# Tuning a minibinder against a bacterial cupin

The target is a bacterial Cupin 2 conserved barrel domain protein.

Target sequence: MKGMKKILFALCASLSLISCAKNESQKGEIKLENKTSVQATDINGYAKKSMFAVGKPNEAFSKYFSGDSYLEVLNNSSAFVANVTFEPGCRNNWHIHHTEAQILIGVGGRGWVQIEGEAAKPLNAGEVVCIEPGVRHWHGAVKDSWFSHLSITVPKDDGSGKSGTDWLEAVSDEAYGKLD

Starting binder sequence: SELEAFIRHINYAIHNGLSARDAAALLQRLLDQARAAGDADALYEIRDFIRSMIRHPKSEDHRREARRLLRIANRYIREVERAERASGGRPRRR

Backbone model:
Amino acid sequence: MKGMKKILFALCASLSLISCAKNESQKGEIKLENKTSVQATDINGYAKKSMFAVGKPNEAFSKYFSGDSYLEVLNNSSAFVANVTFEPGCRNNWHIHHTEAQILIGVGGRGWVQIEGEAAKPLNAGEVVCIEPGVRHWHGAVKDSWFSHLSITVPKDDGSGKSGTDWLEAVSDEAYGKLD
Amino acid sequence: SELEAFIRHINYAIHNGLSARDAAALLQRLLDQARAAGDADALYEIRDFIRSMIRHPKSEDHRREARRLLRIANRYIREVERAERASGGRPRRR
Repeated sequence: MKGMKKILFALCASLSLISCAKNESQKGEIKLENKTSVQATDINGYAKKSMFAVGKPNEAFSKYFSGDSYLEVLNNSSAFVANVTFEPGCRNNWHIHHTEAQILIGVGGRGWVQIEGEAAKPLNAGEVVCIEPGVRHWHGAVKDSWFSHLSITVPKDDGSGKSGTDWLEAVSDEAYGKLD
Repeated sequence: SELEAFIRHINYAIHNGLSARDAAALLQRLLDQARAAGDADALYEIRDFIRSMIRHPKSEDHRREARRLLRIANRYIREVERAERASGGRPRRR
């Protein structure tokens, strides 16, 4: 009886070590998965690969984008949730939200997000960023992949007295082209 | 429906920083299209959305534009319903 109880405790300790080893192995796989490009000839081809519906051309905001984007409203009550899809190279202008925090969740392909004063960062599938109100930023696809992110908005005032979004300058082809 | 999807798009955009001016322009285009089609049911659906903007506006500018659009929507509904009655069509609900 004593030997069986000691064996049981040793097995629990071994399971803890196995869990640690699995974490180290998974780090390399996570890195590869985060860089998966998505190729398609058009929105219909991309839609077949998308977990979320891609919707229709983003007509409401189209003048503030370089390239074509698409929007599907996923939830329109209590919380506003949309899937936003960018063709390769498509990105929005620099902008500031004054009355919202915006949570961006990468859900397909490869993208960029940049906060003014910082280097552009990947926003690939599984990556999350929250853009606070009053923060100047942009986001979009990388040059050679389709990209989708969820957008979840939370009402939050930046104290400026302004409402809505200030849309600013486009991200030039030159500045965008330096990203890799 | 296509109209329902587009109204959801406009509503999302309003809550994601679309200005009152840009929102009003989109809604005016919807009203004009529904009027041109003689589609009273579409006009009612657009009007219901405009009424919701008045009850729960994103800003006072959005409420002001929505009040202006409501007067236009009501005018278009009366016009389409009058034309429908002159052609022998069924009366619509208000």

All structures and outcomes here are computed predictions, and none has been tested experimentally.

## 1. p.Ser19Pro

The binder's Ser19 lies in a loop and has no steady target contact. What does proline do here?

The variant is predicted to bind more tightly and becomes the template, the design on which further substitutions are made. Pro19 rests against the target's Tyr64 and Trp167, while the binder's Arg8 and Gly17 gain backbone hydrogen bonds to the target's Asn76 and Trp167, respectively. Proline's ring probably suits these aromatic neighbours and may stiffen the loop.

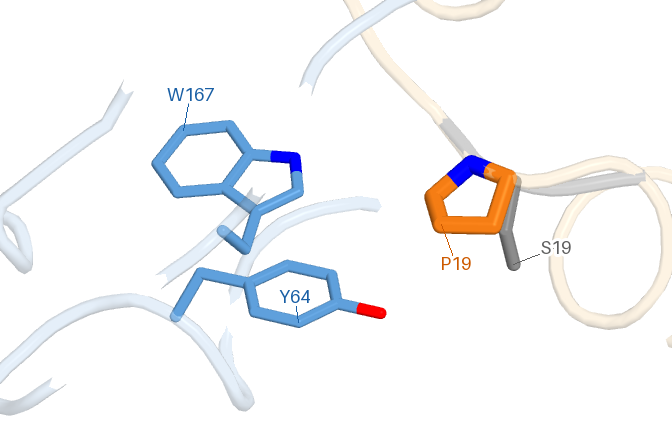
p.Ser19Pro beside the target's Tyr64 and Trp167, with the old side chain gray, the new one orange and target residues blue. In every panel, a dashed line is a polar contact in that particular model; the description keeps to bonds found in a majority of the models.

## 2. p.Arg8Tyr + p.Asn16Gln

In the binder's first helix, Arg8 hydrogen-bonds to the target's Val73 backbone and Asn76, while Asn16 only brushes a patch including Thr153. How do tyrosine and glutamine compare?

The pair scores about level with the template, which stays. Tyr8 lies against Val73 and Asn76, and Gln16 hydrogen-bonds to Thr153, but the binder's Tyr12 loses its hydrogen bond to the target's Ser151. Gains and losses may cancel.

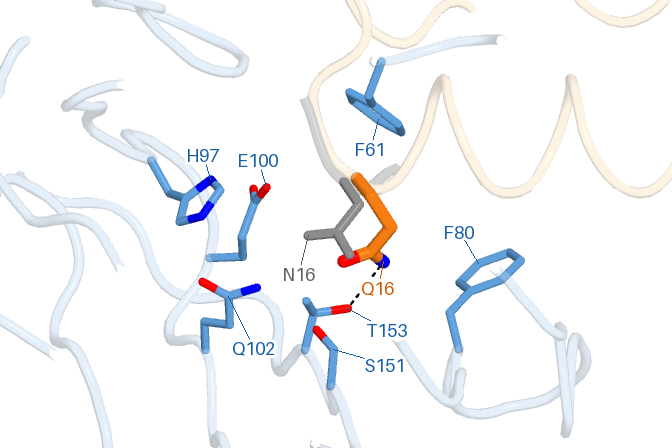
p.Asn16Gln with target residues including Phe61, His97 and Thr153.

## 3. p.Glu2Trp + p.Arg29Gln

The binder's Glu2, in the first helix, touches the target's Phe9. Arg29, in the second, touches the target's Leu11 and forms a salt bridge with its Glu59. What follows when both charges go?

The variant scores far below the template and is dropped. No reliable binding arrangement emerges. Losing the salt bridge could matter, though the tryptophan may also be responsible.

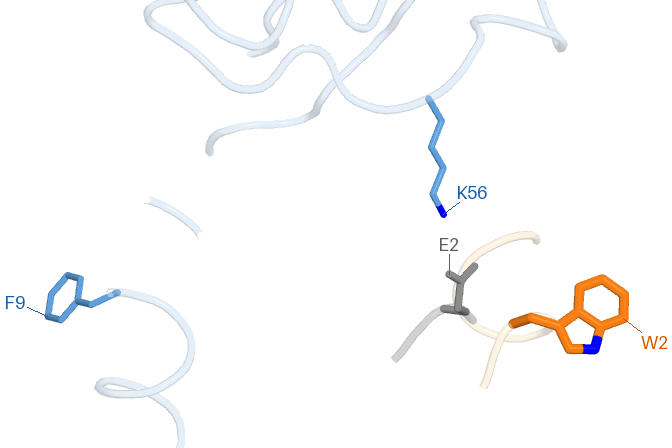
p.Glu2Trp with the target's Phe9 and Lys56.

## 4. p.Ala42Leu

Ala42, in the binder's third helix, touches the target's Ile7. Does a larger hydrophobic side chain change anything?

Predicted binding is about the same, so the template stands. Leu42 has no steady target contact and the binder sits differently, so the contacts say little about why.

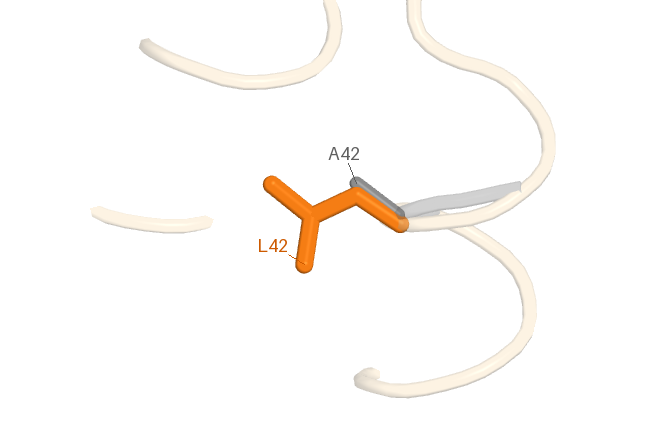
p.Ala42Leu, with no target residue near enough to draw.

## 5. p.Leu18Tyr + p.Asp22Thr

The binder's loop residue Leu18 nestles against the target's Ala60 and Phe61. Its Asp22, in the second helix, makes a salt bridge with the target's Lys63 and a hydrogen bond to Tyr64. Can tyrosine and threonine take over?

This pair is predicted to bind far more weakly and is discarded. Its placement is uncertain. Threonine cannot form the salt bridge, and tyrosine may crowd the space leucine filled.

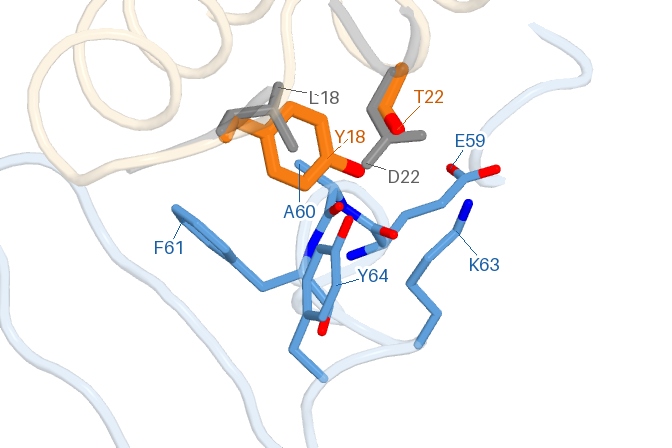
p.Leu18Tyr + p.Asp22Thr with the target's Ala60, Phe61, Lys63 and Tyr64.

## 6. p.Leu30Met + p.Asp41Gln

Leu30, in the binder's second helix, touches the target's Phe9, whereas Asp41, in the third, has no lasting target contact. How do methionine and glutamine fare?

They score far below the template, which is retained. No convincing complex is predicted, and the old contacts do not explain so large a drop.

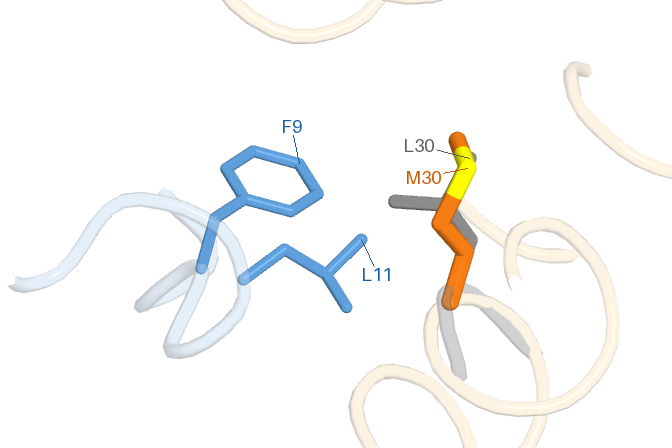
p.Leu30Met with the target's Phe9 and Leu11.

## 7. p.Arg8Ala + p.His15Asn

The binder's Arg8 hydrogen-bonds to the target's Val73 and Asn76, and His15, further along that helix, leans on the target's Phe80. What happens when both shrink?

Scoring above the template, the variant replaces it. Ala8 keeps the backbone hydrogen bond to Asn76, Asn15 still meets Phe80, and the binder's Asn16 gains a hydrogen bond to the target's Thr153. Smaller side chains may let the helix settle better, though neither substitution can be credited alone.

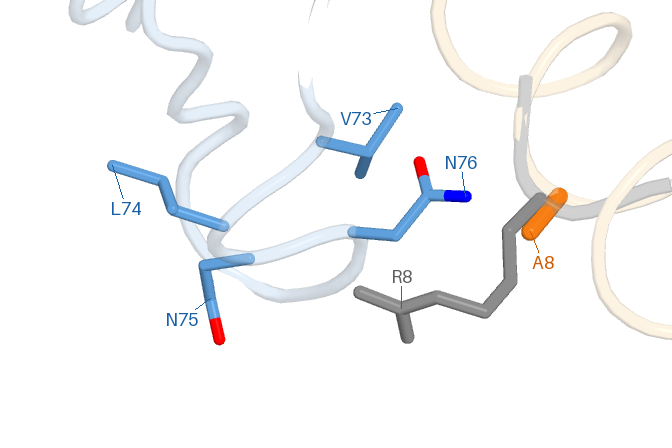
p.Arg8Ala with the target's Val73 and Asn76.

## 8. p.Glu2Trp + p.Gln33Trp

In this template, neither the binder's Glu2 nor Gln33, in its second helix, touches the target consistently. What does tryptophan at both positions bring?

The result scores far below the template and is set aside. It finds no dependable position on the target. Lost contacts cannot explain this, but exposed aromatic bulk might unsettle the binder.

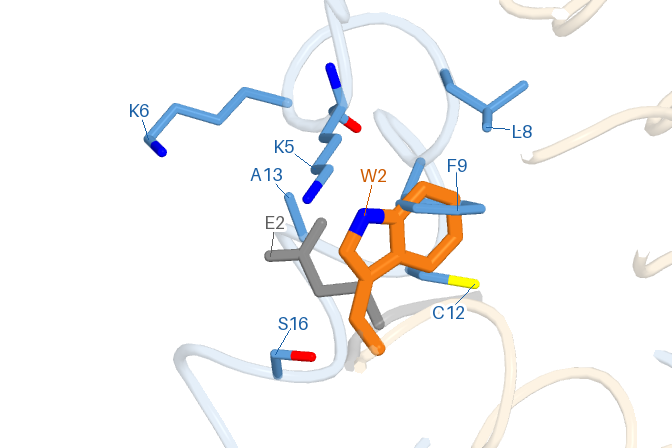
p.Glu2Trp with target residues including Lys5, Phe9 and Cys12.

## 9. p.Ala13Phe + p.Ala34Ser

Ala13, in the binder's first helix, sits against the target's Phe61, while Ala34, in the second, makes no steady contact. What comes of phenylalanine and serine?

The design is predicted to bind far more weakly, leaving the template in place. No trustworthy arrangement appears. Phenylalanine may be too large for the gap beside Phe61, although serine's share is unknown.

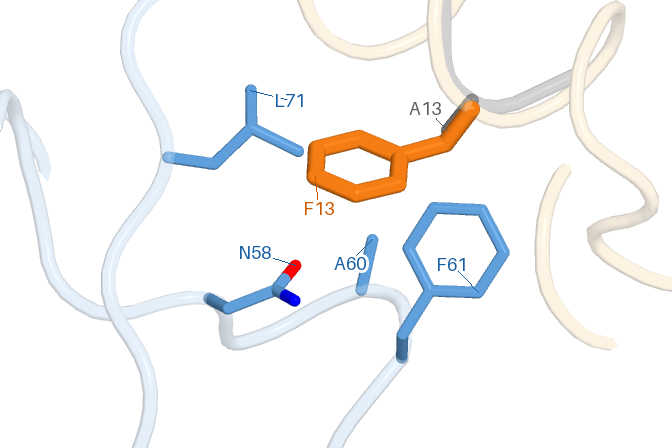
p.Ala13Phe with the target's Asn58, Ala60, Phe61 and Leu71.

## 10. p.Glu2Phe + p.Asp22Glu

The binder's Glu2 has no regular target partner, while Asp22 holds the target's Lys63 and Tyr64. How does an aromatic ring at the first, with a longer acid at the second, perform?

It scores far below the template and is not kept. The binder's position is unresolved. Glutamate preserves the charge but may overreach, and the change at position 2 could equally be the cause.

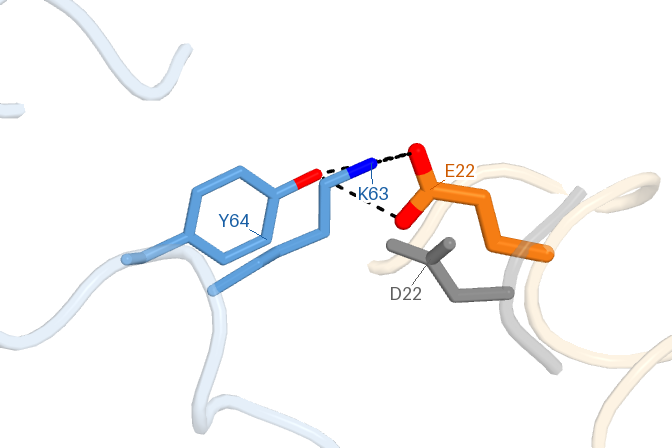
p.Asp22Glu with the target's Lys63 and Tyr64.

## 11. p.Glu2Gln + p.Ala8Tyr

The binder's Glu2 lacks steady contacts, and Ala8 makes a backbone hydrogen bond to the target's Asn76. What do glutamine and tyrosine do together?

The variant is predicted to bind far more weakly, so the template continues. The binder shifts, with Gln2 touching the target's Glu33 and Tyr8 holding nothing steadily. Tyr8 was tolerated in trial 2, whereas every variant replacing Glu2 has dropped sharply. That suggests Glu2's charge matters, but it was never changed alone.

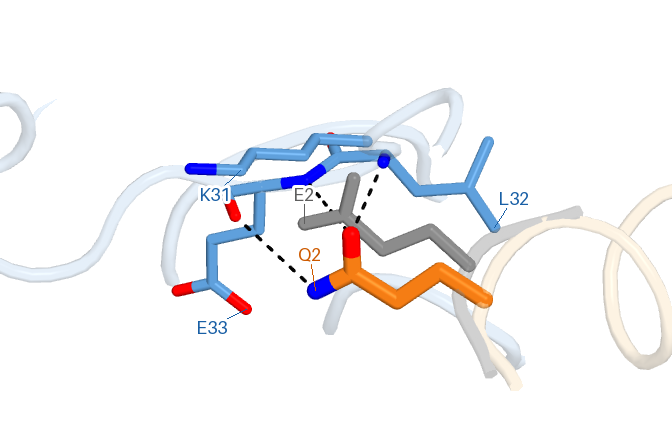
p.Glu2Gln with the target's Lys31, Leu32 and Glu33.

## 12. p.Gly17Leu + p.Pro19Asn

In the binder's loop, Gly17 makes a backbone hydrogen bond to the target's Trp167, and Pro19 rests on Trp167 and Tyr64. How does the loop respond to leucine and asparagine?

The pair scores far below the template and is abandoned. No clear binding mode remains. Glycine allows backbone angles that leucine disfavors, and asparagine lacks proline's ring, so either might disrupt the loop.

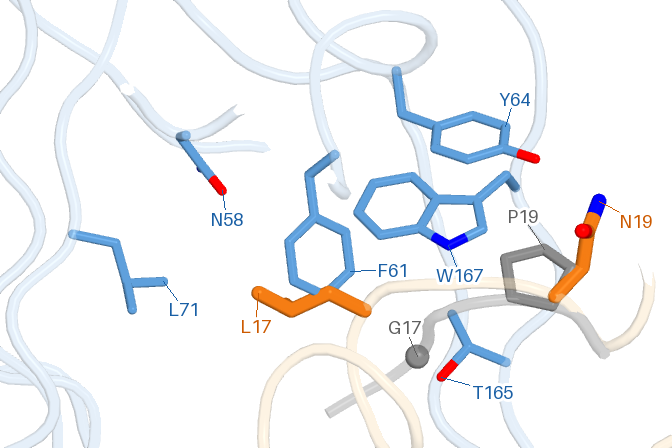
p.Gly17Leu + p.Pro19Asn with target residues including Tyr64 and Trp167.

## 13. p.His9Tyr + p.Ser59Thr

His9, in the binder's first helix, touches the target's Leu71, and Ser59, in a later loop, grazes the target's Ser163. What do tyrosine and threonine make of these spots?

Together they are predicted to bind more tightly and form the new template. Tyr9 lies against the target's Asn58, Ala60 and Leu71, hydrogen-bonding to Asn58 and the backbone of Glu59 and Ala60. Thr59 settles against Ser163. Tyrosine's combination of ring and hydroxyl probably helps, though threonine may contribute too.

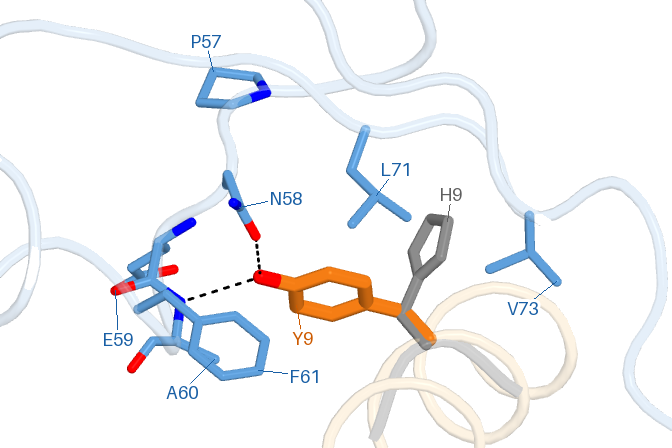
p.His9Tyr with target residues including Asn58, Glu59, Ala60 and Leu71.

## 14. p.Tyr9Phe + p.Gly17Ile

The binder's Tyr9 touches the target's Leu71 and hydrogen-bonds around Asn58 to Ala60, while Gly17 bonds to the target's Trp167. What if the first loses its hydroxyl and the second gains a branched side chain?

The variant scores far below the template, which remains. The binder relocates, putting Phe9 on the target's Ile105 and Ile17 on its Ile103. Lost hydroxyl bonds, a strained loop or both could be responsible.

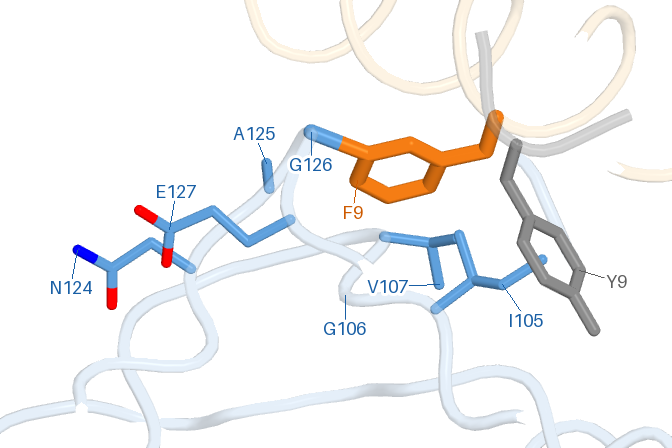
p.Tyr9Phe with target residues including Ile105 and Val107.

## 15. p.Ala8Thr + p.Leu26Tyr

The binder's Ala8 bonds through its backbone to the target's Asn76, and Leu26, in the second helix, touches the target's Ala60. How do threonine and tyrosine fit?

This design is predicted to bind more tightly and is adopted. Thr8 meets the target's Val73 in place of the Asn76 bond, Tyr26 stays on Ala60, and the binder's Phe6 gains contact with the target's Lys56. Fuller packing may explain the gain, with the credit unassigned.

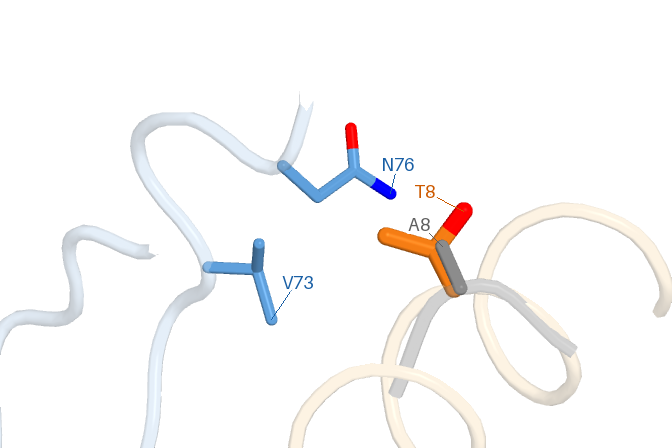
p.Ala8Thr with the target's Val73 and Asn76.

## What the target wants

The best design comes from trial 15 and scores far above the start, with a confidently modelled interface. It carries p.Arg8Thr + p.His9Tyr + p.His15Asn + p.Ser19Pro + p.Leu26Tyr + p.Ser59Thr.

Final binder sequence: SELEAFITYINYAINNGLPARDAAAYLQRLLDQARAAGDADALYEIRDFIRSMIRHPKTEDHRREARRLLRIANRYIREVERAERASGGRPRRR

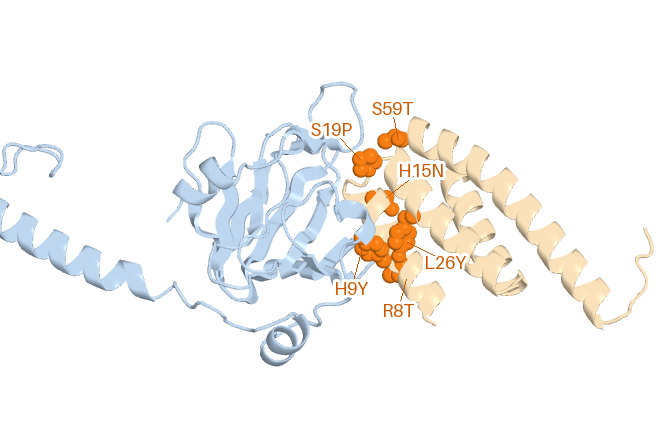
The final complex, with the target pale blue, the binder pale orange and side chains differing from the start as orange spheres.

The predictions favor a first helix that covers the target's Leu71, Val73 and Phe80, using aromatic Tyr9 and Tyr12 alongside modestly sized polar Thr8 and Asn15. Tyr9 also supplies a hydroxyl near the target's Asn58, small Ala13 fits against its Phe61, and Asn16 hydrogen-bonds to its Thr153.

In the binder's loop, they favor glycine at 17, hydrophobic leucine at 18 and proline at 19, facing the target's Phe61, Tyr64 and Trp167. Tyr26 and Thr59 add packing on the target's Ala60 and Ser163. Complementary charges complete the interface, with the binder's Asp22, Arg29 and Lys58 pairing with the target's Lys63, Glu59 and Glu100, respectively.

The predictions disfavor added bulk at binder positions 13, 17 and 18, loss of the Tyr9 hydroxyl, and replacement of Glu2, Asp22 or Arg29. Each of these cautions rests on paired substitutions, so individual blame remains uncertain.